Fitting a minibinder to the helices and loops of Cmr5

A binder at this site on the CRISPR type III-B/RAMP module-associated protein Cmr5, from Desulfovibrionaceae, faced a mixed chemical problem. Greasy side chains lay among acidic and basic ones, and a neighbouring loop offered backbone groups that could form hydrogen bonds. All structures and outcomes here came from computation rather than measurement.

The target sequence, possibly one domain of the protein: MLRSQQYSDLVFKEVERLLGRADFSHKRYKSLCRRAGGIFRTVGLIQFMAFIEAKADDDNNDHYKALGEQLRRELHELSLVEDFERDAFLRIVRTSQLPEYMHISRSVLELLQWHKRISEVMIVGEADDHDEGE

The starting 72-residue minibinder: QEEEEEEEFFEEFDEEEKAPFVQFLLQISPEQLRRVAQKAAKAVGLPPEEVKEYYAEIKKRINKYADKFFNQ

Predicted structure:
């Protein structure tokens, strides 16, 4: 199985599950997915995950919470992290050795590209950028 | 306006990324697409007839990206 097929399958399942949420702004999630890869390339794995999880603590930022949870589950499913609970995951990333860190980092970037691609196709309507000027 | 955004999105792909994306899109079964549309419609409270519209819009996007890829 090609790596792109494995990643696209994981991300498709996550986005499909997210679409079933009634109290959730799919358009804000789509906007976040458009920007997430650029943020990641700018700040790197540790800072990116810390940023996403810090944003997820705000009650108005369910789309950040969703993306953070999706990435943690995807990395766990790929066997790159042994635990996807938020605090355990952040500890794993912070304490990883360089080869493991770089492997996780490359995988997150590839997963983010698929989140962007799949959200663009599956989420009908315009992306909502209103809260992203922060 | 939405069609312009979709064209800009696809044109931003590196050429090596287009084939895996189109391959993924073409592998999605009609049953999977119906399930996606049904979940999205239920989540926002859309009546059953609007599920067909949601499904049709996704299908239209898939066909558009496939056409752009194969006609390049």

Each round mutated the best design so far, called the parent. Mutated residues always belong to the binder, and the partners they touch belong to the target.

Round 1 made E5K+E17Q. E5 had sat near the target's like-charged E126, and E17 had formed a salt bridge with R117. The interaction with the target was predicted to benefit, and the variant became the parent. Q17 held R117 through a hydrogen bond, while K5 lay near the positive R34. The binder's E2 gained salt bridges to K30 and R34, which may have outweighed that repulsion and its own new proximity to E120.

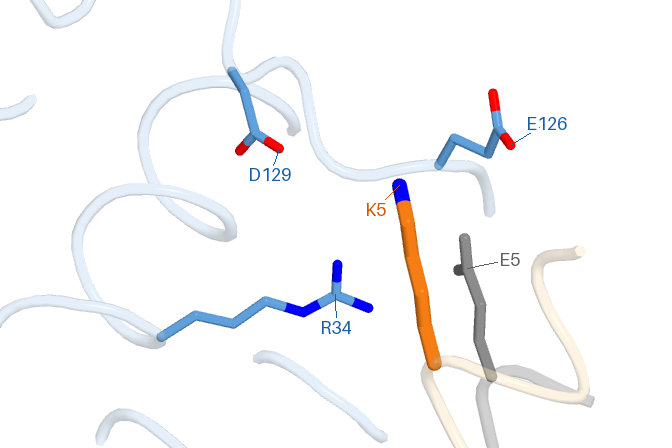
E5K with target R34, E126 and D129, showing the old side chain in gray, the new one in orange and target residues in blue. Here and below, any dashes link polar atoms that lie close in one sampled model; the text counts only contacts that most of the models share.

Round 2 tried E2R+R61H. E2 had bridged K30 and R34, while R61 had rested on V121 and bonded to the backbone of E120 and I123. The computed bottom line was far poorer binding. H61 still made backbone bonds, but R2 found no stable partner, and the binder's F9 shifted from K116 and R117 to R106. Reversing the charge beside two basic residues may have displaced the first helix.

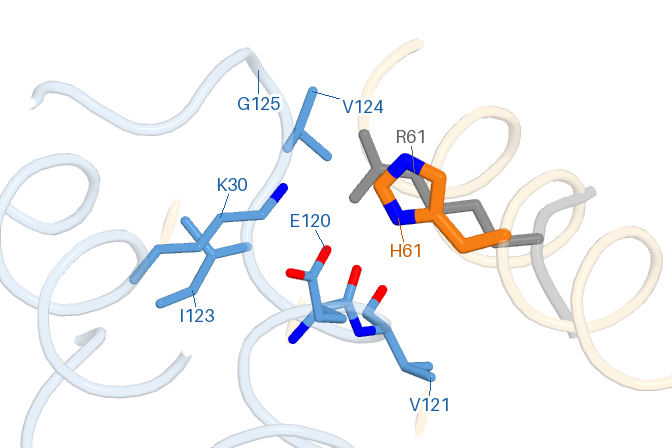
R61H with target K30, E120, V121 and I123.

Round 3 combined F9I+R61K. F9 had lain against K116, R117 and E120, and R61 against V121 and the adjoining backbone. With both mutations in the sequence, predicted affinity was about unchanged, so the parent stayed. I9 traded R117 for R34, and K61 reproduced arginine's contacts, suggesting that both replacements could do similar work.

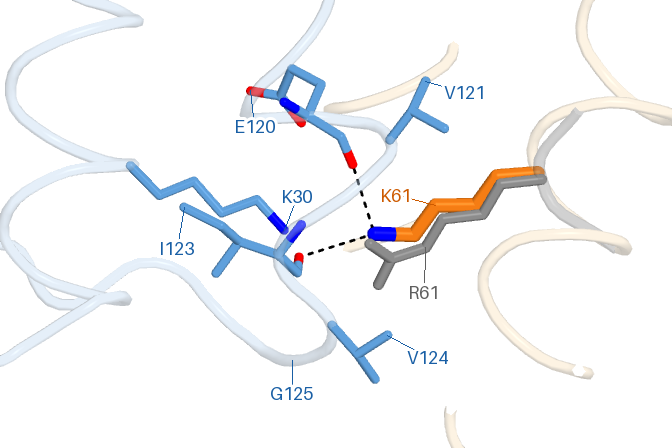
R61K with target K30, E120, V121 and I123.

Round 4 paired V44Q+R61K. V44 had only grazed the target's H26, and R61 had bonded to the E120 and I123 backbone. The model rated this a likely improvement, and both mutations were carried forward. Q44 still only grazed H26, K61 kept just the E120 bond, and the binder's A43 gained contact with R21. These small shifts did not clearly explain the gain.

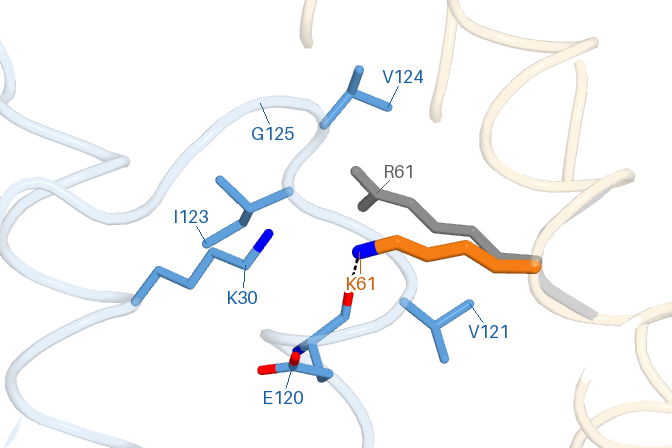
R61K with target E120, V121, I123 and V124.

Round 5 introduced E2W+K39Y. E2 had paired with K30 and R34, and K39 with the target's E16. The modelled interface was plausibly much less stable. W2 made no lasting contact, Y39 touched E16 without a salt bridge, and the binder's K5 lost its bridge to D129. Aromatic rings probably could not replace the charge pairing.

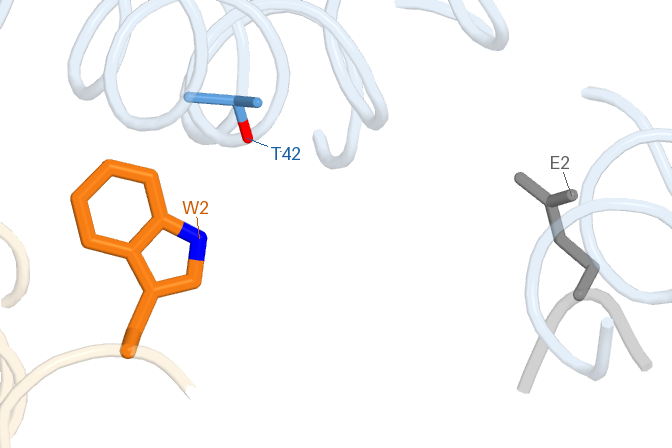
E2W with target T42, the old binder laid onto the new pose.

Round 6 tested E12L+Y54W. The binder's E12 had bridged K116, while Y54 had lain on V124 and bonded to the backbone of M122 and V124. The predicted interaction suffered badly. L12 had no steady partner, W54 kept only the M122 bond, and the binder's E2 lost both salt bridges. Added hydrophobic surface apparently did not repay the missing polar contacts.

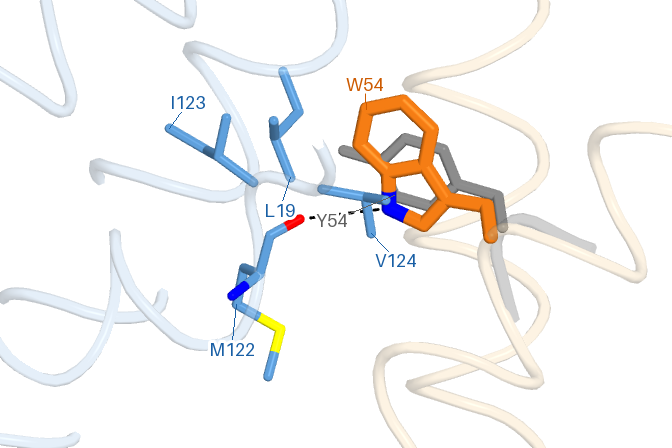
Y54W with target M122, I123 and V124.

Round 7 made F9W+L33F. F9 had covered K116, R117 and E120, while L33 had just brushed M122. The bottom line was much poorer predicted binding. W9 touched the same three residues, F33 had no stable contact, and the binder's K5 and A43 stopped packing against R34 and R21. Extra bulk may have disturbed the fit, though the contacts hardly explained so large a drop.

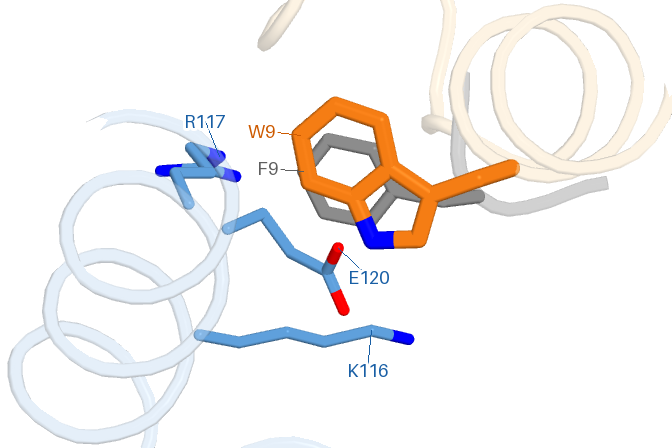
F9W with target K116, R117 and E120.

Round 8 tried K39R+A40I. K39 had formed a salt bridge with E16, and A40 had nestled against L19. Once these were in place, expected affinity was lower. R39 preserved the bridge, and I40 reached H26 as well as L19. With no contact lost, the cause was unclear, although a branched side chain may have crowded position 40.

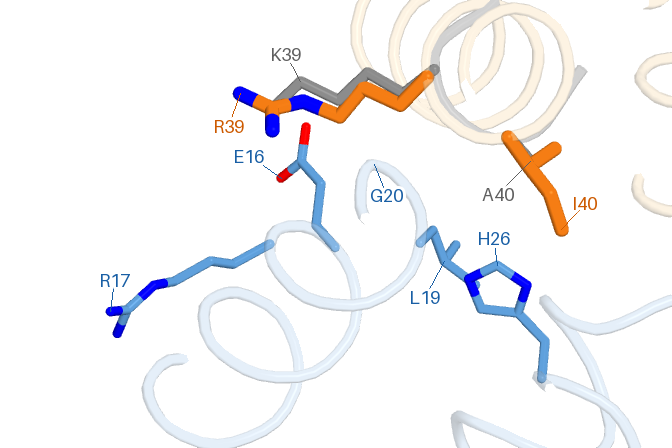
K39R+A40I with target E16, L19 and H26.

Round 9 combined F13L+A43S. F13 had leaned on R117, and A43 on the target's G20 and R21. This was likely an improvement, by prediction, and became the new parent. L13 only skimmed R117, but S43 kept alanine's contacts and added a hydrogen bond to the L19 backbone. The binder's K61 also regained its I123 bond. A small hydroxyl plausibly suited the end of this target helix, though neither mutation was tested alone.

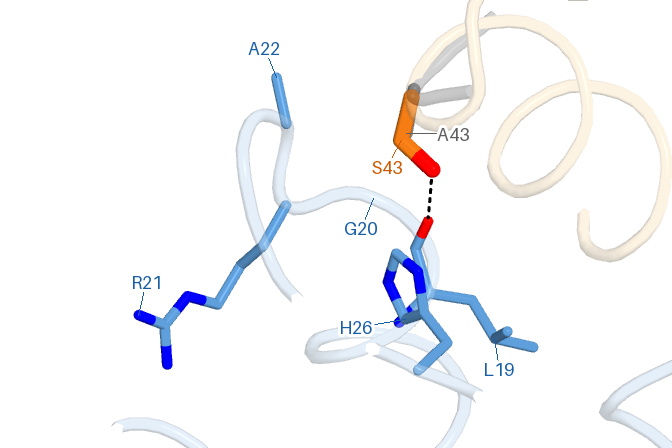
A43S with target L19, G20 and R21.

Round 10 paired Q44E+Y65F. Q44 had lightly touched H26, and Y65 had rested on V121. The modelled interface was plausibly as stable as before, and the parent was retained. E44 brushed H26 and K27, while F65 stayed on V121, suggesting that the ring mattered more there than the hydroxyl.

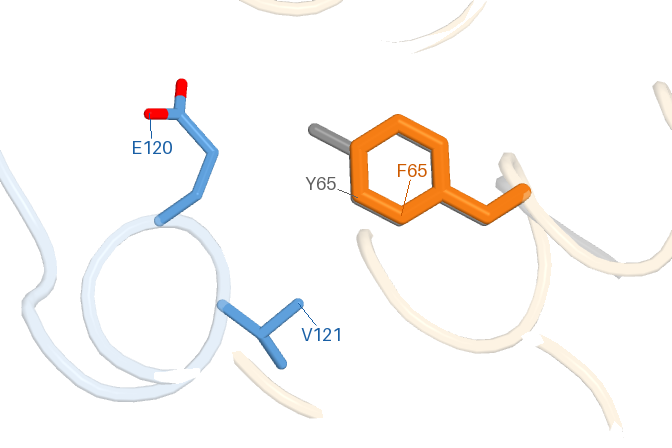
Y65F with target E120 and V121.

Round 11 introduced F21D+E57W. The binder's F21 had packed against R117 and V121, and E57 against V124. The computed interaction suffered severely. The model could not place the binder with confidence, so no new contacts could be read. Putting a charge into a hydrophobic contact was a plausible cause.

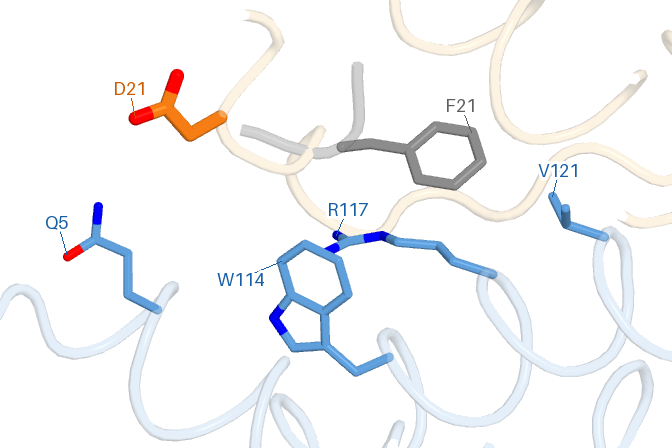
F21D with target W114, R117 and V121, the variant laid onto the earlier design's pose.

Round 12 tested F21V+E57W, again replacing the residues that touched R117, V121 and V124. The predicted bottom line was far poorer binding. V21 touched W114 and R117 but missed V121, W57 lay on I123 and V124, and the binder's K61 lost its I123 bond. Valine allowed a pose where aspartate had not, yet was perhaps too short. Tryptophan could have shared the blame.

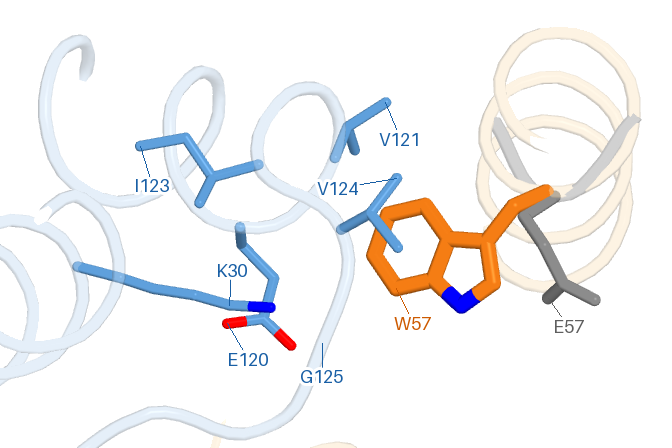
E57W with target I123 and V124.

Round 13 made R35K+Y54W. R35 had lain against E16 in a salt bridge, and Y54 had bonded to the M122 and V124 backbone. With this pair, computed affinity was lower. K35 scarcely reached E16, and W54 again lacked the V124 bond. Lysine's shorter reach and the missing tyrosine hydroxyl may both have counted.

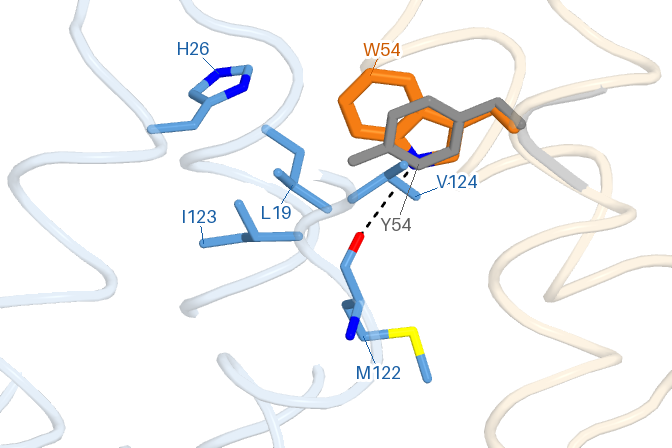
Y54W with target L19, M122 and V124.

Round 14 tried E2S+L33A. E2 had bridged K30 and R34 and bonded to the A127 backbone, while L33 had grazed M122. The prediction made this a likely setback. S2 merely brushed E126, A33 had no steady contact, and the binder's K5 lost D129. Even a small polar residue seemed unable to stand in for the acid at position 2.

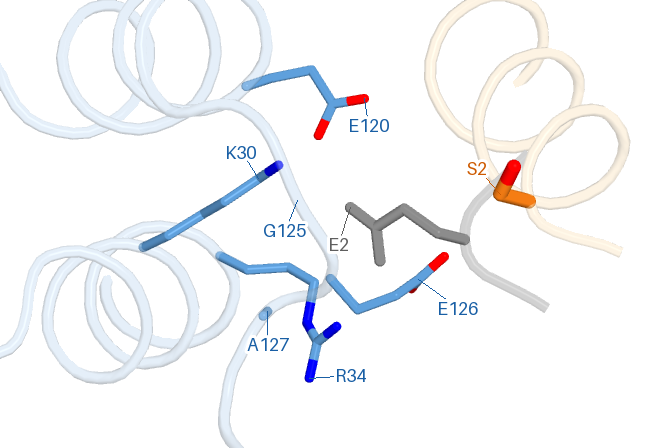
E2S with target K30, R34, E126 and A127.

Round 15 combined Q32D+Y54F. Q32 had rested on the target's F12, and Y54 had made its two backbone bonds. The resulting interface was plausibly less stable in the model. The shorter D32 hardly touched F12, and F54 stayed on V124 with neither bond. As with tryptophan, a ring without the hydroxyl seemed insufficient.

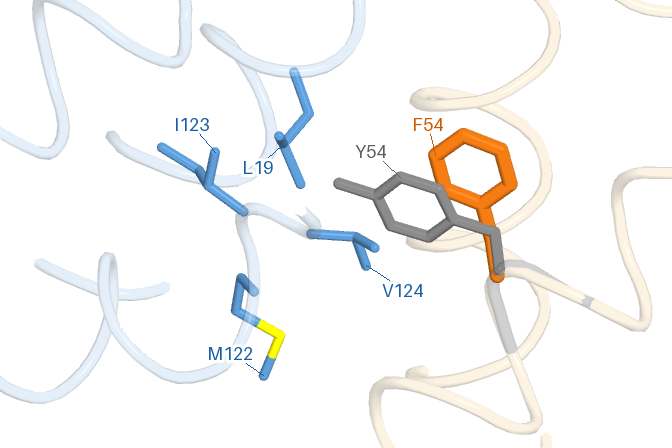
Y54F with target M122, I123 and V124.

Round 16 paired Q17L+F24L. Q17 had hydrogen-bonded to R117, while F24 had spanned the target's S8, F12, W114 and I118. The predicted interaction suffered greatly. L17 moved to E110 and Q113, and L24 no longer reached F12. The pair probably gave up both a polar anchor and a well-filled hydrophobic patch.

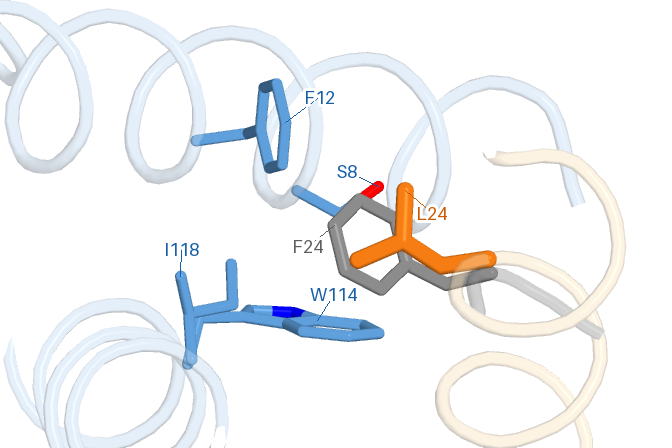
F24L with target S8, F12, W114 and I118.

Round 17 introduced E2K+Q17W. E2 had engaged K30 and R34, and Q17 had held R117. The modelled bottom line was much poorer binding. K2 had no lasting partner, and the binder's K5 lost R34 and D129. W17 spread over E110, Q113, W114 and R117 without the hydrogen bond. Broader packing apparently could not offset the lost polar pairings.

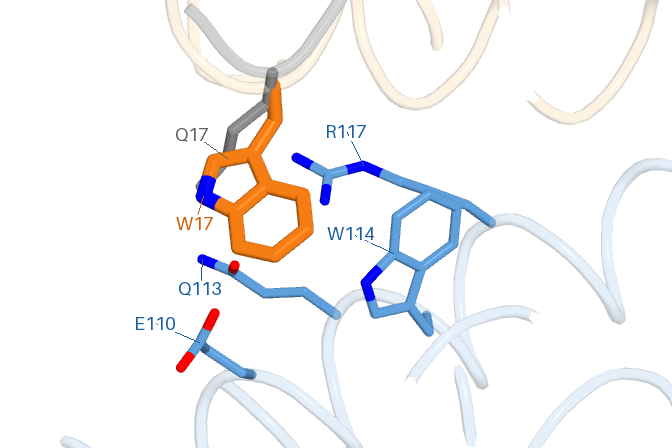
Q17W with target E110, Q113, W114 and R117.

Round 18 tested F21Y+E57Y. F21 had covered R117 and V121, and E57 had touched V124. Once both tyrosines were present, predicted affinity was lower. Y57 stayed on V124, while Y21 bonded to the R117 backbone but left V121. Losing V121, as valine had, may have mattered, though position 57 changed in every test of position 21.

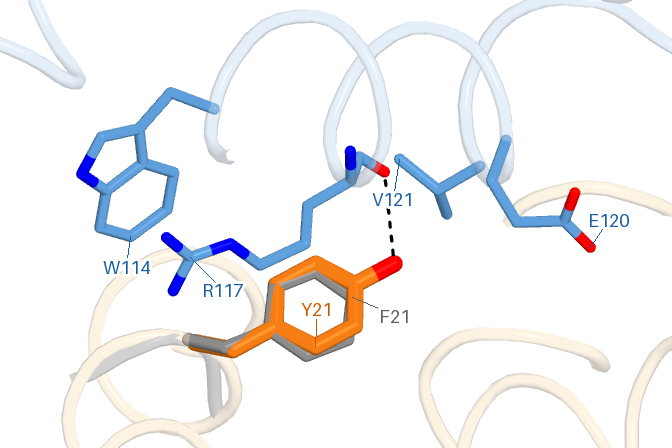
F21Y with target R117 and V121.

Round 19 made A40Y+Y65H. A40 had sat against L19, and Y65 against V121. This was likely a large setback, according to the model. Y40 reached H26, H65 barely met V121, and the binder's Y54 lost its V124 bond. Crowding at position 40 would fit the isoleucine result too, and histidine probably covered V121 poorly.

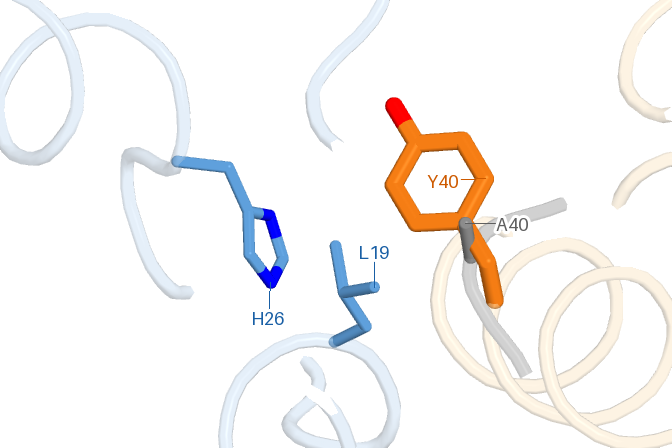
A40Y with target L19 and H26.

The best design overall came from round 9 and carried E5K+F13L+E17Q+A43S+V44Q+R61K. Its predicted binding was far better than that of the starting design, with a confidently modelled interface.

Its sequence: QEEEKEEEFFEELDEEQKAPFVQFLLQISPEQLRRVAQKAAKSQGLPPEEVKEYYAEIKKKINKYADKFFNQ

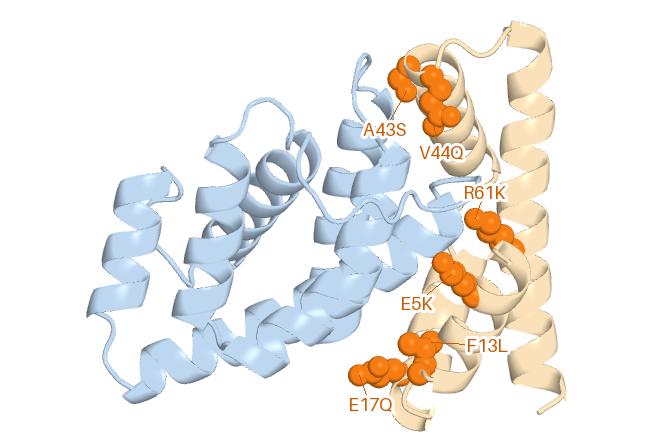
The final complex, with the target in pale blue, the binder in pale orange and side chains that differ from the start as orange spheres.

Since mutations came in pairs, preferences at single positions remained inferences. The predictions favored a hydrophobic centre, with binder F24 on target F12, W114 and I118, binder F21 on R117 and V121, and tyrosine or phenylalanine at 65 on V121. Binder L25, V36 and I58 completed the cover of V121 and M122. Around this centre they favored matched charges: glutamate at 2 for target K30 and R34, lysine at 5 for D129, and R35 and K39 for E16. They also favored hydrogen bonds, from binder Q17 to R117 and from S43, Y54 and lysine or arginine at 61 to the target backbone.

The changes to avoid, by these predictions, were removing the acid at 2, replacing the phenylalanines at 21 and 24 or the tyrosine at 54, and adding bulk at 40 or 57. Larger side chains often touched more of the target, but the model preferred designs that kept its charges paired and its backbone bonded.